Scientist: The target is the addiction module toxin RelE from Sphingomonadaceae: MIDIQWSAPARLDLEAIDDRFSAIDLALADRIIDRIEQAGNFLCDHPSAGPKILSGAARKWRVRGAPYLLLYRVLPDRVEILRIRHDREDWDA

The starting nanobody, numbered sequentially along its chain, is: QVQLVESGGGLVQAGASLRLSCAASGSLVNQINPVMGWYRQAPGKQRELVAAIRGIRNETNYADSVKGRFTISRDRAKNMVYLQMNSLKPEDTAVYYCNFGVVVRGRGYESWGQGTQVTVSS

In silico complex, binder last:
Amino acid sequence: MIDIQWSAPARLDLEAIDDRFSAIDLALADRIIDRIEQAGNFLCDHPSAGPKILSGAARKWRVRGAPYLLLYRVLPDRVEILRIRHDREDWDA
Amino acid sequence: QVQLVESGGGLVQAGASLRLSCAASGSLVNQINPVMGWYRQAPGKQRELVAAIRGIRNETNYADSVKGRFTISRDRAKNMVYLQMNSLKPEDTAVYYCNFGVVVRGRGYESWGQGTQVTVSS
């Protein structure tokens, strides 16, 4: 059974995302946070789904329905979410 | 798992302040929705919730008897939770326990600290 872990930087990223969207619409923020968590849970079942980046130690995965990527790595017994980064598309659109 | 280490207890006079700290370590600290909190148990009484902090929005919950006097907070980067106890009363005398809980993919996990004694003299 592959567990999920969220690094300290990733947890801070999530807090910042929640702050940003809850200032606009609390229900929107809830949906975005839920989709991010669902993407992490998906990666526990499909750890190799995201393409490798950099030296191949980390992978990326686009969060469905939100403008975010999960940067993560696969360890023998777990998936570790390293960062939650904006996908670099225009945020104002 | 999670190990919890409390500190900051002691003997103080009524009206004084204390700050309790709880350091969490272990694999479960790396979860996004933990609940951390403080419970207390006075001699001959059941353990009762004092304060809890949960979620990414730091939602707090307090026992009625401490509301307005105690403040829970946490430092996610250091995996610390704090209880600032102001205007202490003799009835606050108890062993204070740090508590950690989290649900990960539908499975619940819980851990307790060893407790730290707080004694408030009149």
């Amino acid at each position: 059974m592959i567990d999920i872990q969220w690094s300290a930087p990733a947890r801070l990223d999530l807090e910042a995302i929640d702050d940003r969207f809850s200032a606009i619409d609390l229900a929107l923020a809830d949906r975005i946070i839920d989709r991010i968590e669902q993407a992490g849970n998906f990666l526990c079942d499909h750890p190799s789904a995201g393409p490798k980046i950099l030296s191949g130690a980390a992978r990326k995965w686009r969060v469905r329905g939100a403008p975010y990527l999960l940067l993560y790595r696969v360890l023998p017994d777990r998936v570790e979410i390293l960062r939650i980064r904006h996908d670099r598309e225009d945020w104002d659109a | 798992q999670v190990q919890l280490v409390e500190s900051g207890g002691g003997l103080v006079q009524a009206g004084a302040s204390l700050r309790l700290s709880c350091a969490a370590s272990g694999s479960l600290v790396n979860q996004i929705n933990p609940v951390m909190g403080w419970y207390r148990q006075a001699p001959g009484k059941q353990r009762e919730l004092v304060a809890a902090i949960r979620g990414i929005r730091n939602e707090t919950n307090y026992a009625d008897s401490v509301k307005g006097r105690f403040t829970i907070s946490r430092d996610r980067a250091k995996n610390m939770v704090y209880l600032q106890m102001n205007s202490l009363k003799p009835e606050d005398t108890a062993v204070y326990y740090c508590n950690f809980g989290v649900v990960v993919r539908g499975r619940g996990y819980e851990s307790w600290g060893q407790g730290t004694q707080v004694t408030v003299s009149s």

Colleague: Every structure and outcome here comes from computational prediction, with nothing measured in an assay.

Scientist: In the nanobody, S27 hydrogen-bonds through its backbone to target Q5, I32 packs against target W6, L14 and E37, and R105 touches target C44 and salt-bridges to D45. Might S27T+I32F+R105I bind more poorly?

Colleague: Yes, much poorer binding is expected, and no reliable pose emerges. Losing the salt bridge may matter, but the three substitutions can't be separated.

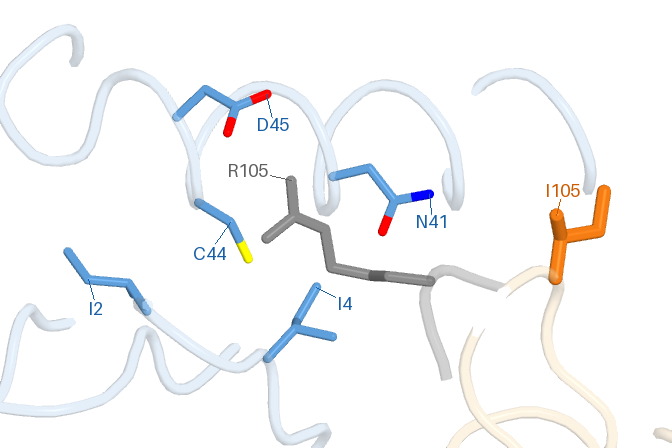
R105I overlaid on the earlier pose near target C44 and D45, with the old side chain gray, the new one orange and target residues blue. These views use one predicted model apiece and draw its polar contacts as dashes; only those that persist from model to model count as bonds in the text.

Scientist: Does I32W alone, against target W6, L14 and E37, sacrifice binding strength?

Colleague: Yes, predicted strength drops. Tryptophan keeps those neighbors and also reaches target I33 and I36, so extra contact is no guarantee. The ring may be too bulky to sit comfortably.

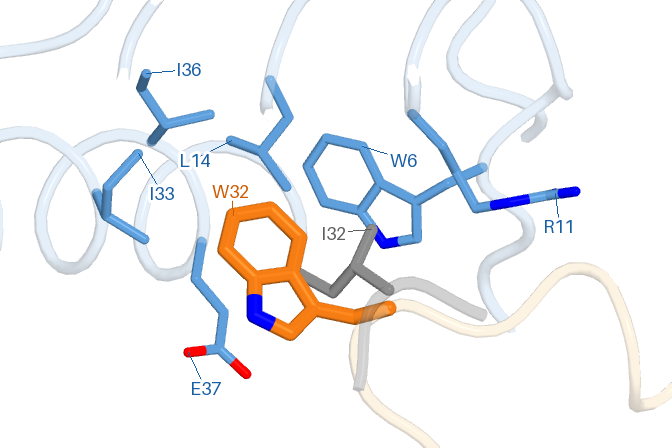
I32W among target W6, L14, I33, I36 and E37.

Scientist: N30 rests on target Q5, pairs backbones with W6 and hydrogen-bonds to R11. Does N30I make the nanobody stick better?

Colleague: No, predicted binding is far worse, with no dependable pose. Isoleucine's side chain cannot hydrogen-bond to target R11, and its branching might disturb the backbone pairing.

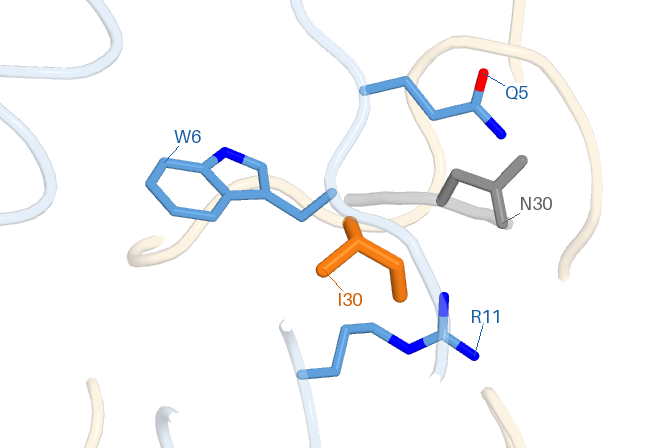
N30I beside target Q5, W6 and R11.

Scientist: N30M+R57F changes that asparagine again, plus an arginine that salt-bridges to target D18 and D30. Harmful or helpful?

Colleague: Very harmful in the prediction, which leaves the placement uncertain. Both substitutions put hydrophobic groups where polar partners are wanted, so either could be responsible.

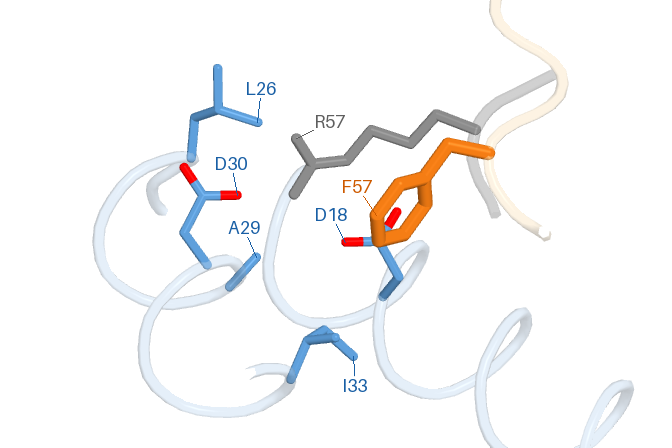
R57F overlaid near target D18, L26 and D30.

Scientist: P34, in CDR1, has no consistent target contact. Would P34I outcompete the incumbent, our best design so far?

Colleague: Yes, the model suggests so, and it becomes the incumbent. Isoleucine makes no consistent contact either, so contacts don't explain the gain. Removing proline's backbone constraint may let the loop settle better.

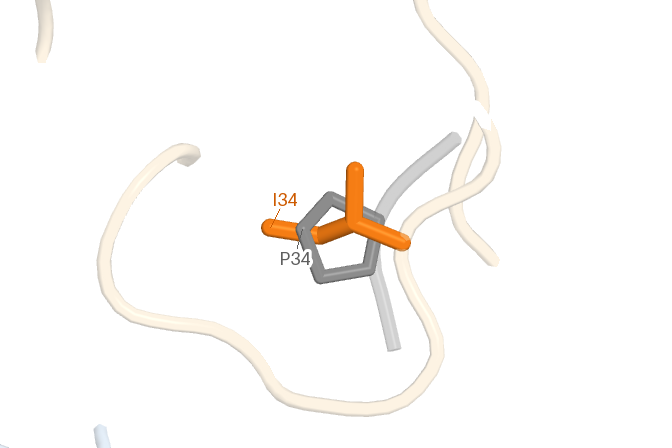
P34I, with no target residue close enough to draw.

Scientist: V104, in CDR3, only grazes target I4. Might V104A bind more poorly?

Colleague: Yes, far poorer binding is expected, without a trustworthy pose. So light a contact hardly explains that; perhaps valine supports the loop in this background.

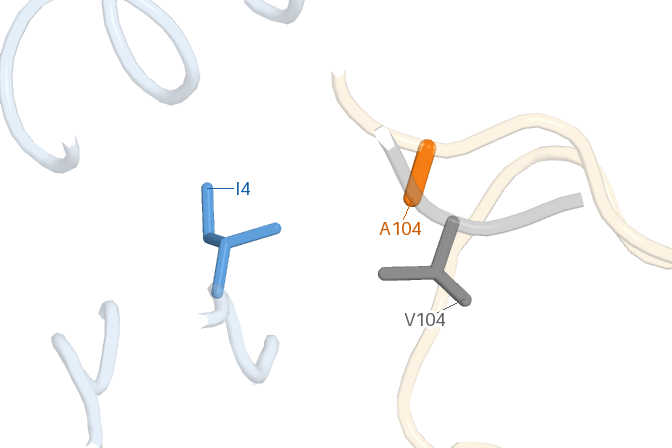
V104A near target I4.

Scientist: R105 now hydrogen-bonds to the backbone of target I2, packs against I4 and C44, and salt-bridges to D45. Does R105Y sacrifice strength?

Colleague: Yes, a great deal of predicted strength. Tyrosine merely brushes target N41, F42 and D45, and the pose shifts. CDR1 gains hydrogen bonds to target E37 and N41 but loses those to I4, Q5 and W6. The arginine probably helps hold the nanobody in register.

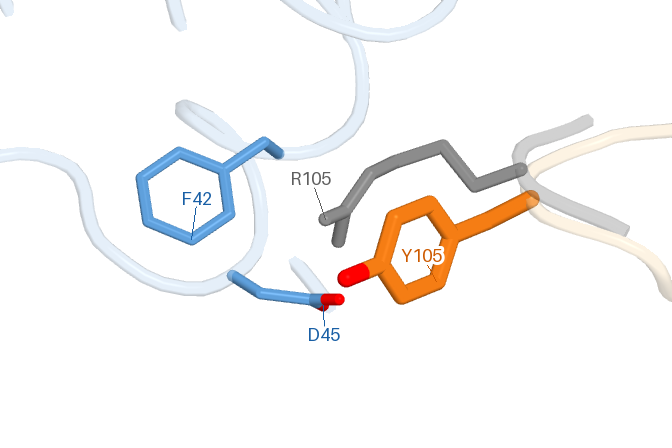
R105Y near target F42 and D45, with the old binder overlaid on the new pose.

Scientist: Does R105G, removing the side chain that reaches target D45, improve binding?

Colleague: No, predicted binding is much worse, and the model cannot settle on a pose. With both tyrosine and glycine faring badly, arginine's charge and reach look important.

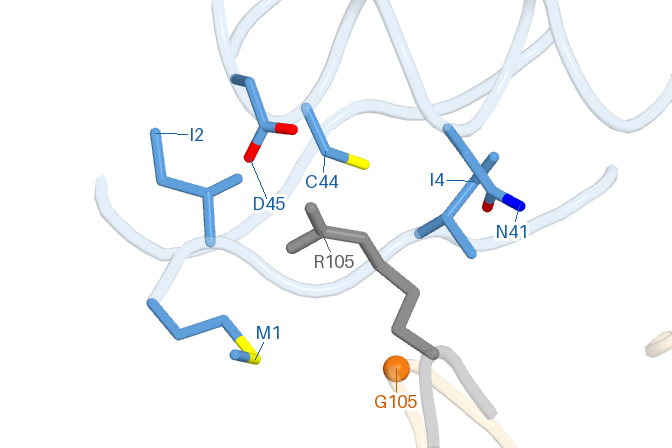
R105G overlaid near target I2, I4, C44 and D45.

Scientist: N33 hydrogen-bonds to target E37, and V104 grazes target I4. Is N33R+V104A harmful or helpful?

Colleague: Helpful, as modelled, and the incumbent now carries both alongside P34I. R33 salt-bridges to target D34 and E37. Nanobody A104, L28 and Q31 pack against target I2, while R105 trades its I2 hydrogen bond for a salt bridge to target D3. Since V104A alone fares badly, N33R likely drives the gain by complementing the acidic helix, though the two may cooperate.

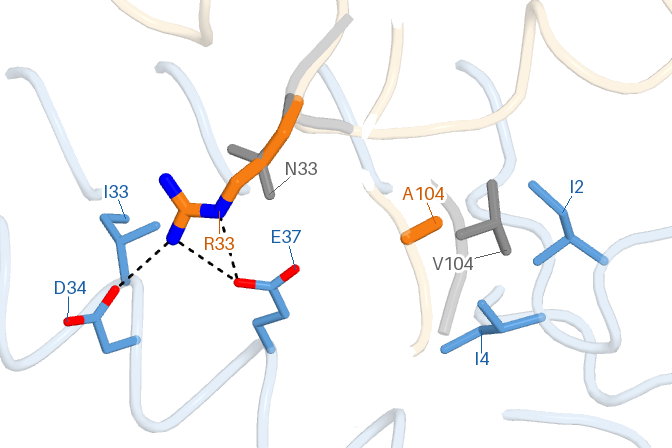
N33R+V104A with target I2, I4, D34 and E37.

Scientist: I56 packs against target L14, D18 and I33, while V103 and G108 lack regular contacts. Would I56L+V103L+G108V outcompete the incumbent?

Colleague: No, it is predicted to lose heavily. L56 keeps the same neighbors, and the other two still make no regular contact. However, nanobody L28 leaves target I2, and N30 gives up target Q5 and the W6 backbone pairing for S7, A8 and R11. The CDR3 substitutions may displace CDR1 indirectly, but none is isolated.

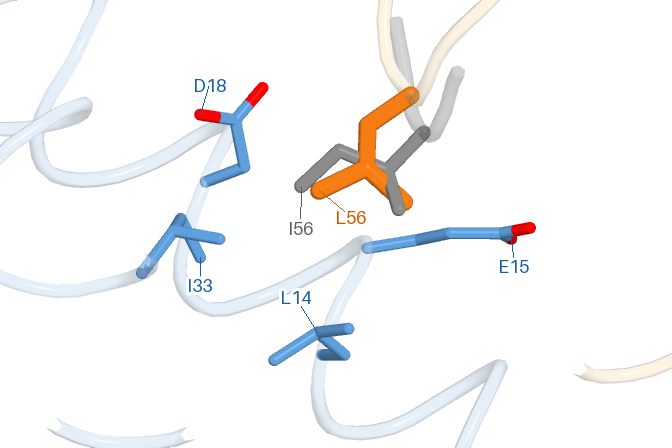
I56L among target L14, E15, D18 and I33.

Scientist: R33E+I56T+R105Y changes the arginine bridging target D34 and E37, the isoleucine on target L14 and I33, and the arginine bridging target D3 and D45. Might it bind more poorly?

Colleague: Yes, much poorer binding is expected, with no credible pose. Glutamate would face like charges, threonine offers less hydrophobic surface, and R105Y is already costly alone. Their shares are unknown.

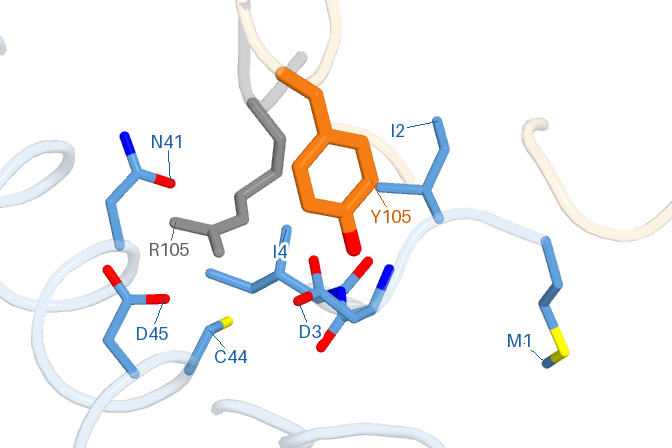
R105Y overlaid near target D3, N41, C44 and D45.

Scientist: L28 lies against target I2. Does L28Y sacrifice strength?

Colleague: Yes, the predicted loss is large. Tyrosine finds no stable contact, and nanobody Y109 also loses target I2. The larger ring probably disrupts the hydrophobic cluster around that isoleucine.

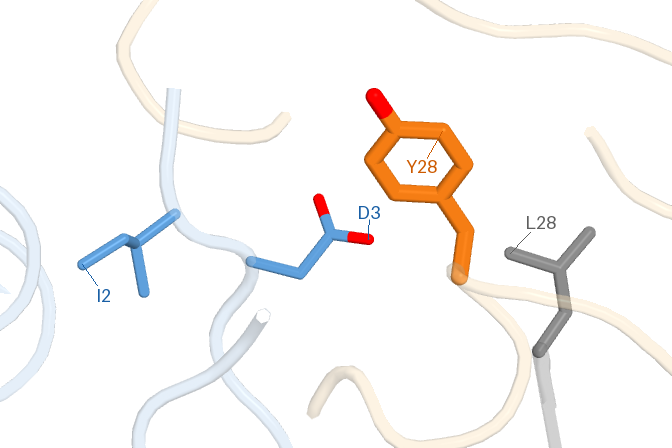
L28Y near target I2 and D3.

Scientist: V35 and R54 have no lasting target contacts, and I56 sits on target L14, D18 and I33. Does V35E+R54K+I56L stick better?

Colleague: Yes, predicted binding improves, and all three join the incumbent. L56 adds target E15, E35 and K54 stay out of regular contact, and nanobody I32 loses a contact with target R11. Leucine may fit the helix better, but it also appears in a losing mutant, so the credit stays with the combination.

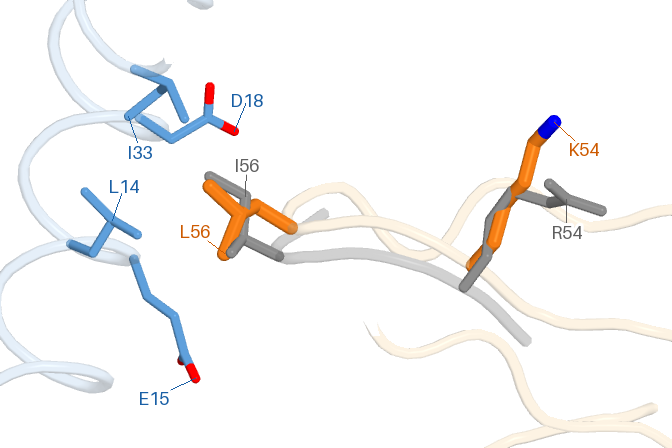
I56L and R54K near target L14, E15, D18 and I33.

Scientist: S27 now only skims target M1 and Q5. Is S27T harmful or helpful?

Colleague: Neither; it is predicted to be roughly neutral, and serine stays. Threonine skims the same residues, suggesting room for a methyl group but nothing to gain from it.

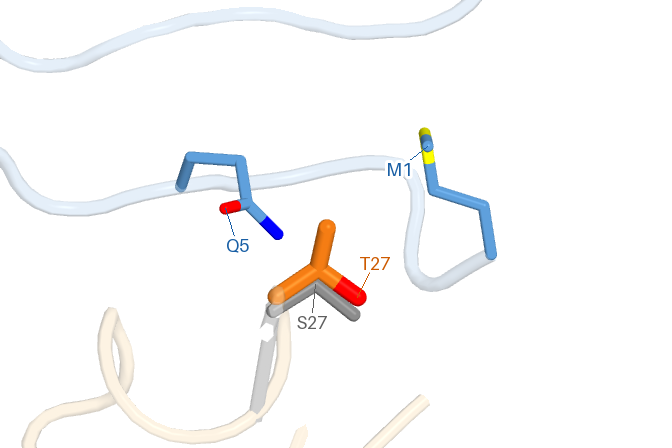
S27T beside target M1 and Q5.

Scientist: R57 packs against target D18 and L26 and salt-bridges to D18 and D30. Would R57Q outcompete the incumbent?

Colleague: No, it is expected to lose badly, with no well-defined pose. Glutamine is polar but shorter and neutral, so these aspartates seem to need a positive charge.

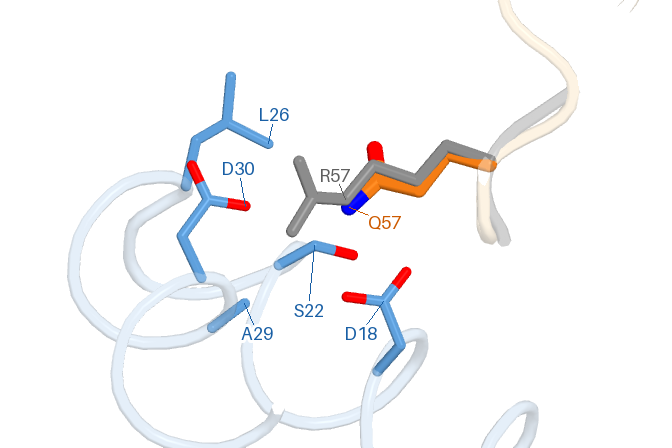
R57Q overlaid near target D18, L26 and D30.

Scientist: S27 lightly touches target M1 and Q5, R33 bridges target D34 and E37, and L56 covers target L14, E15, D18 and I33. Might S27G+R33Y+L56A bind more poorly?

Colleague: Yes, far poorer binding is expected, and the pose is unreliable. Lost salt bridges, reduced packing and a floppier loop could each contribute.

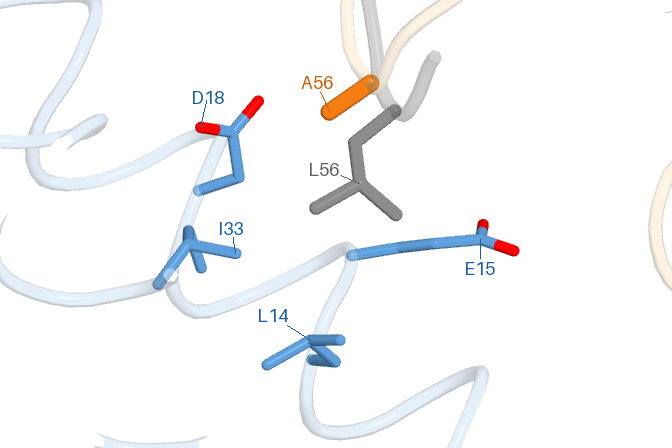
L56A overlaid near target L14, E15, D18 and I33.

Scientist: Q31 packs against target I2 and hydrogen-bonds to the backbone of I4. Does Q31I sacrifice strength?

Colleague: Yes, predicted strength falls sharply, leaving no convincing pose. Isoleucine lacks the amide that likely secures this loop to the target's strand.

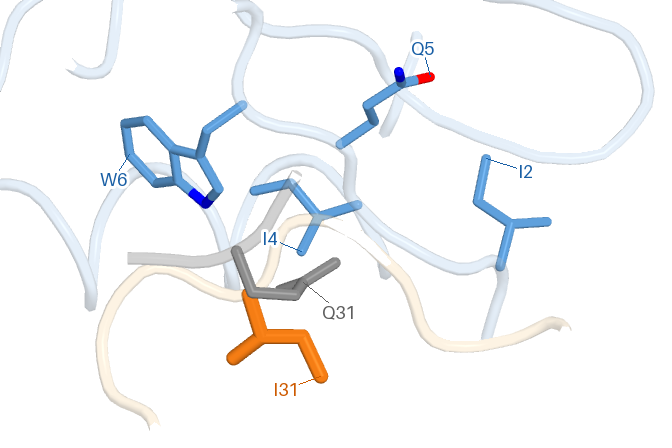
Q31I near target I2, I4, Q5 and W6.

Scientist: V29 makes only glancing contact with target R11. Does V29R stick better?

Colleague: No, predicted binding is far worse, and no clear pose forms. The old contact says little about why. Arginine might be repelled by target R11, or valine may help shape CDR1.

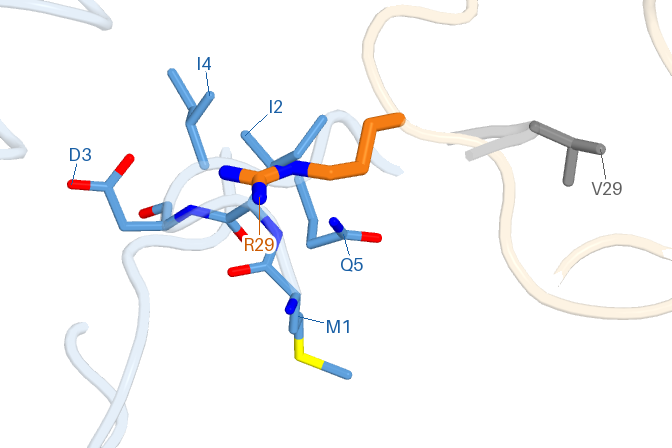
V29R overlaid near target residues M1 to Q5.

Scientist: Which design comes out best overall?

Colleague: The one carrying N33R+P34I+V35E+R54K+I56L+V104A, with a confidently modelled interface and far better predicted binding than the start: QVQLVESGGGLVQAGASLRLSCAASGSLVNQIRIEMGWYRQAPGKQRELVAAIKGLRNETNYADSVKGRFTISRDRAKNMVYLQMNSLKPEDTAVYYCNFGVVARGRGYESWGQGTQVTVSS

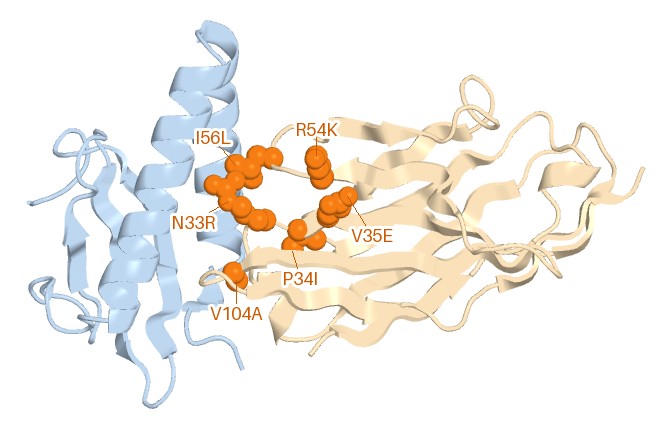
The final complex, with the target pale blue, the nanobody pale orange and the substituted side chains as orange spheres.

Scientist: What does this target want from a binder?

Colleague: The predictions favor positive charges facing its acidic residues: nanobody R33 at target D34 and E37, R57 at D18 and D30, and R105 at D3 and D45. Framework R76 also pairs with target E15, though no mutant probes it.

Along the target's first strand, they favor amide side chains, with nanobody N30 bonding to target Q5 and R11 and pairing backbones with W6, and Q31 bonding to the I4 backbone. Medium-sized aliphatic residues suit the hydrophobic spots: nanobody I32 on target W6 and L14, L56 on L14 and I33, and L28, alongside A104 and Y109, on I2. Away from the contacts, they prefer isoleucine to proline at nanobody position 34.

They disfavor neutralizing the interface arginines, making nanobody positions 30 or 31 hydrophobic, putting large aromatics at 28 or 32, and placing arginine at 29. Even lightly contacting positions deserve care, since alanine at 104 is favored here only together with R33.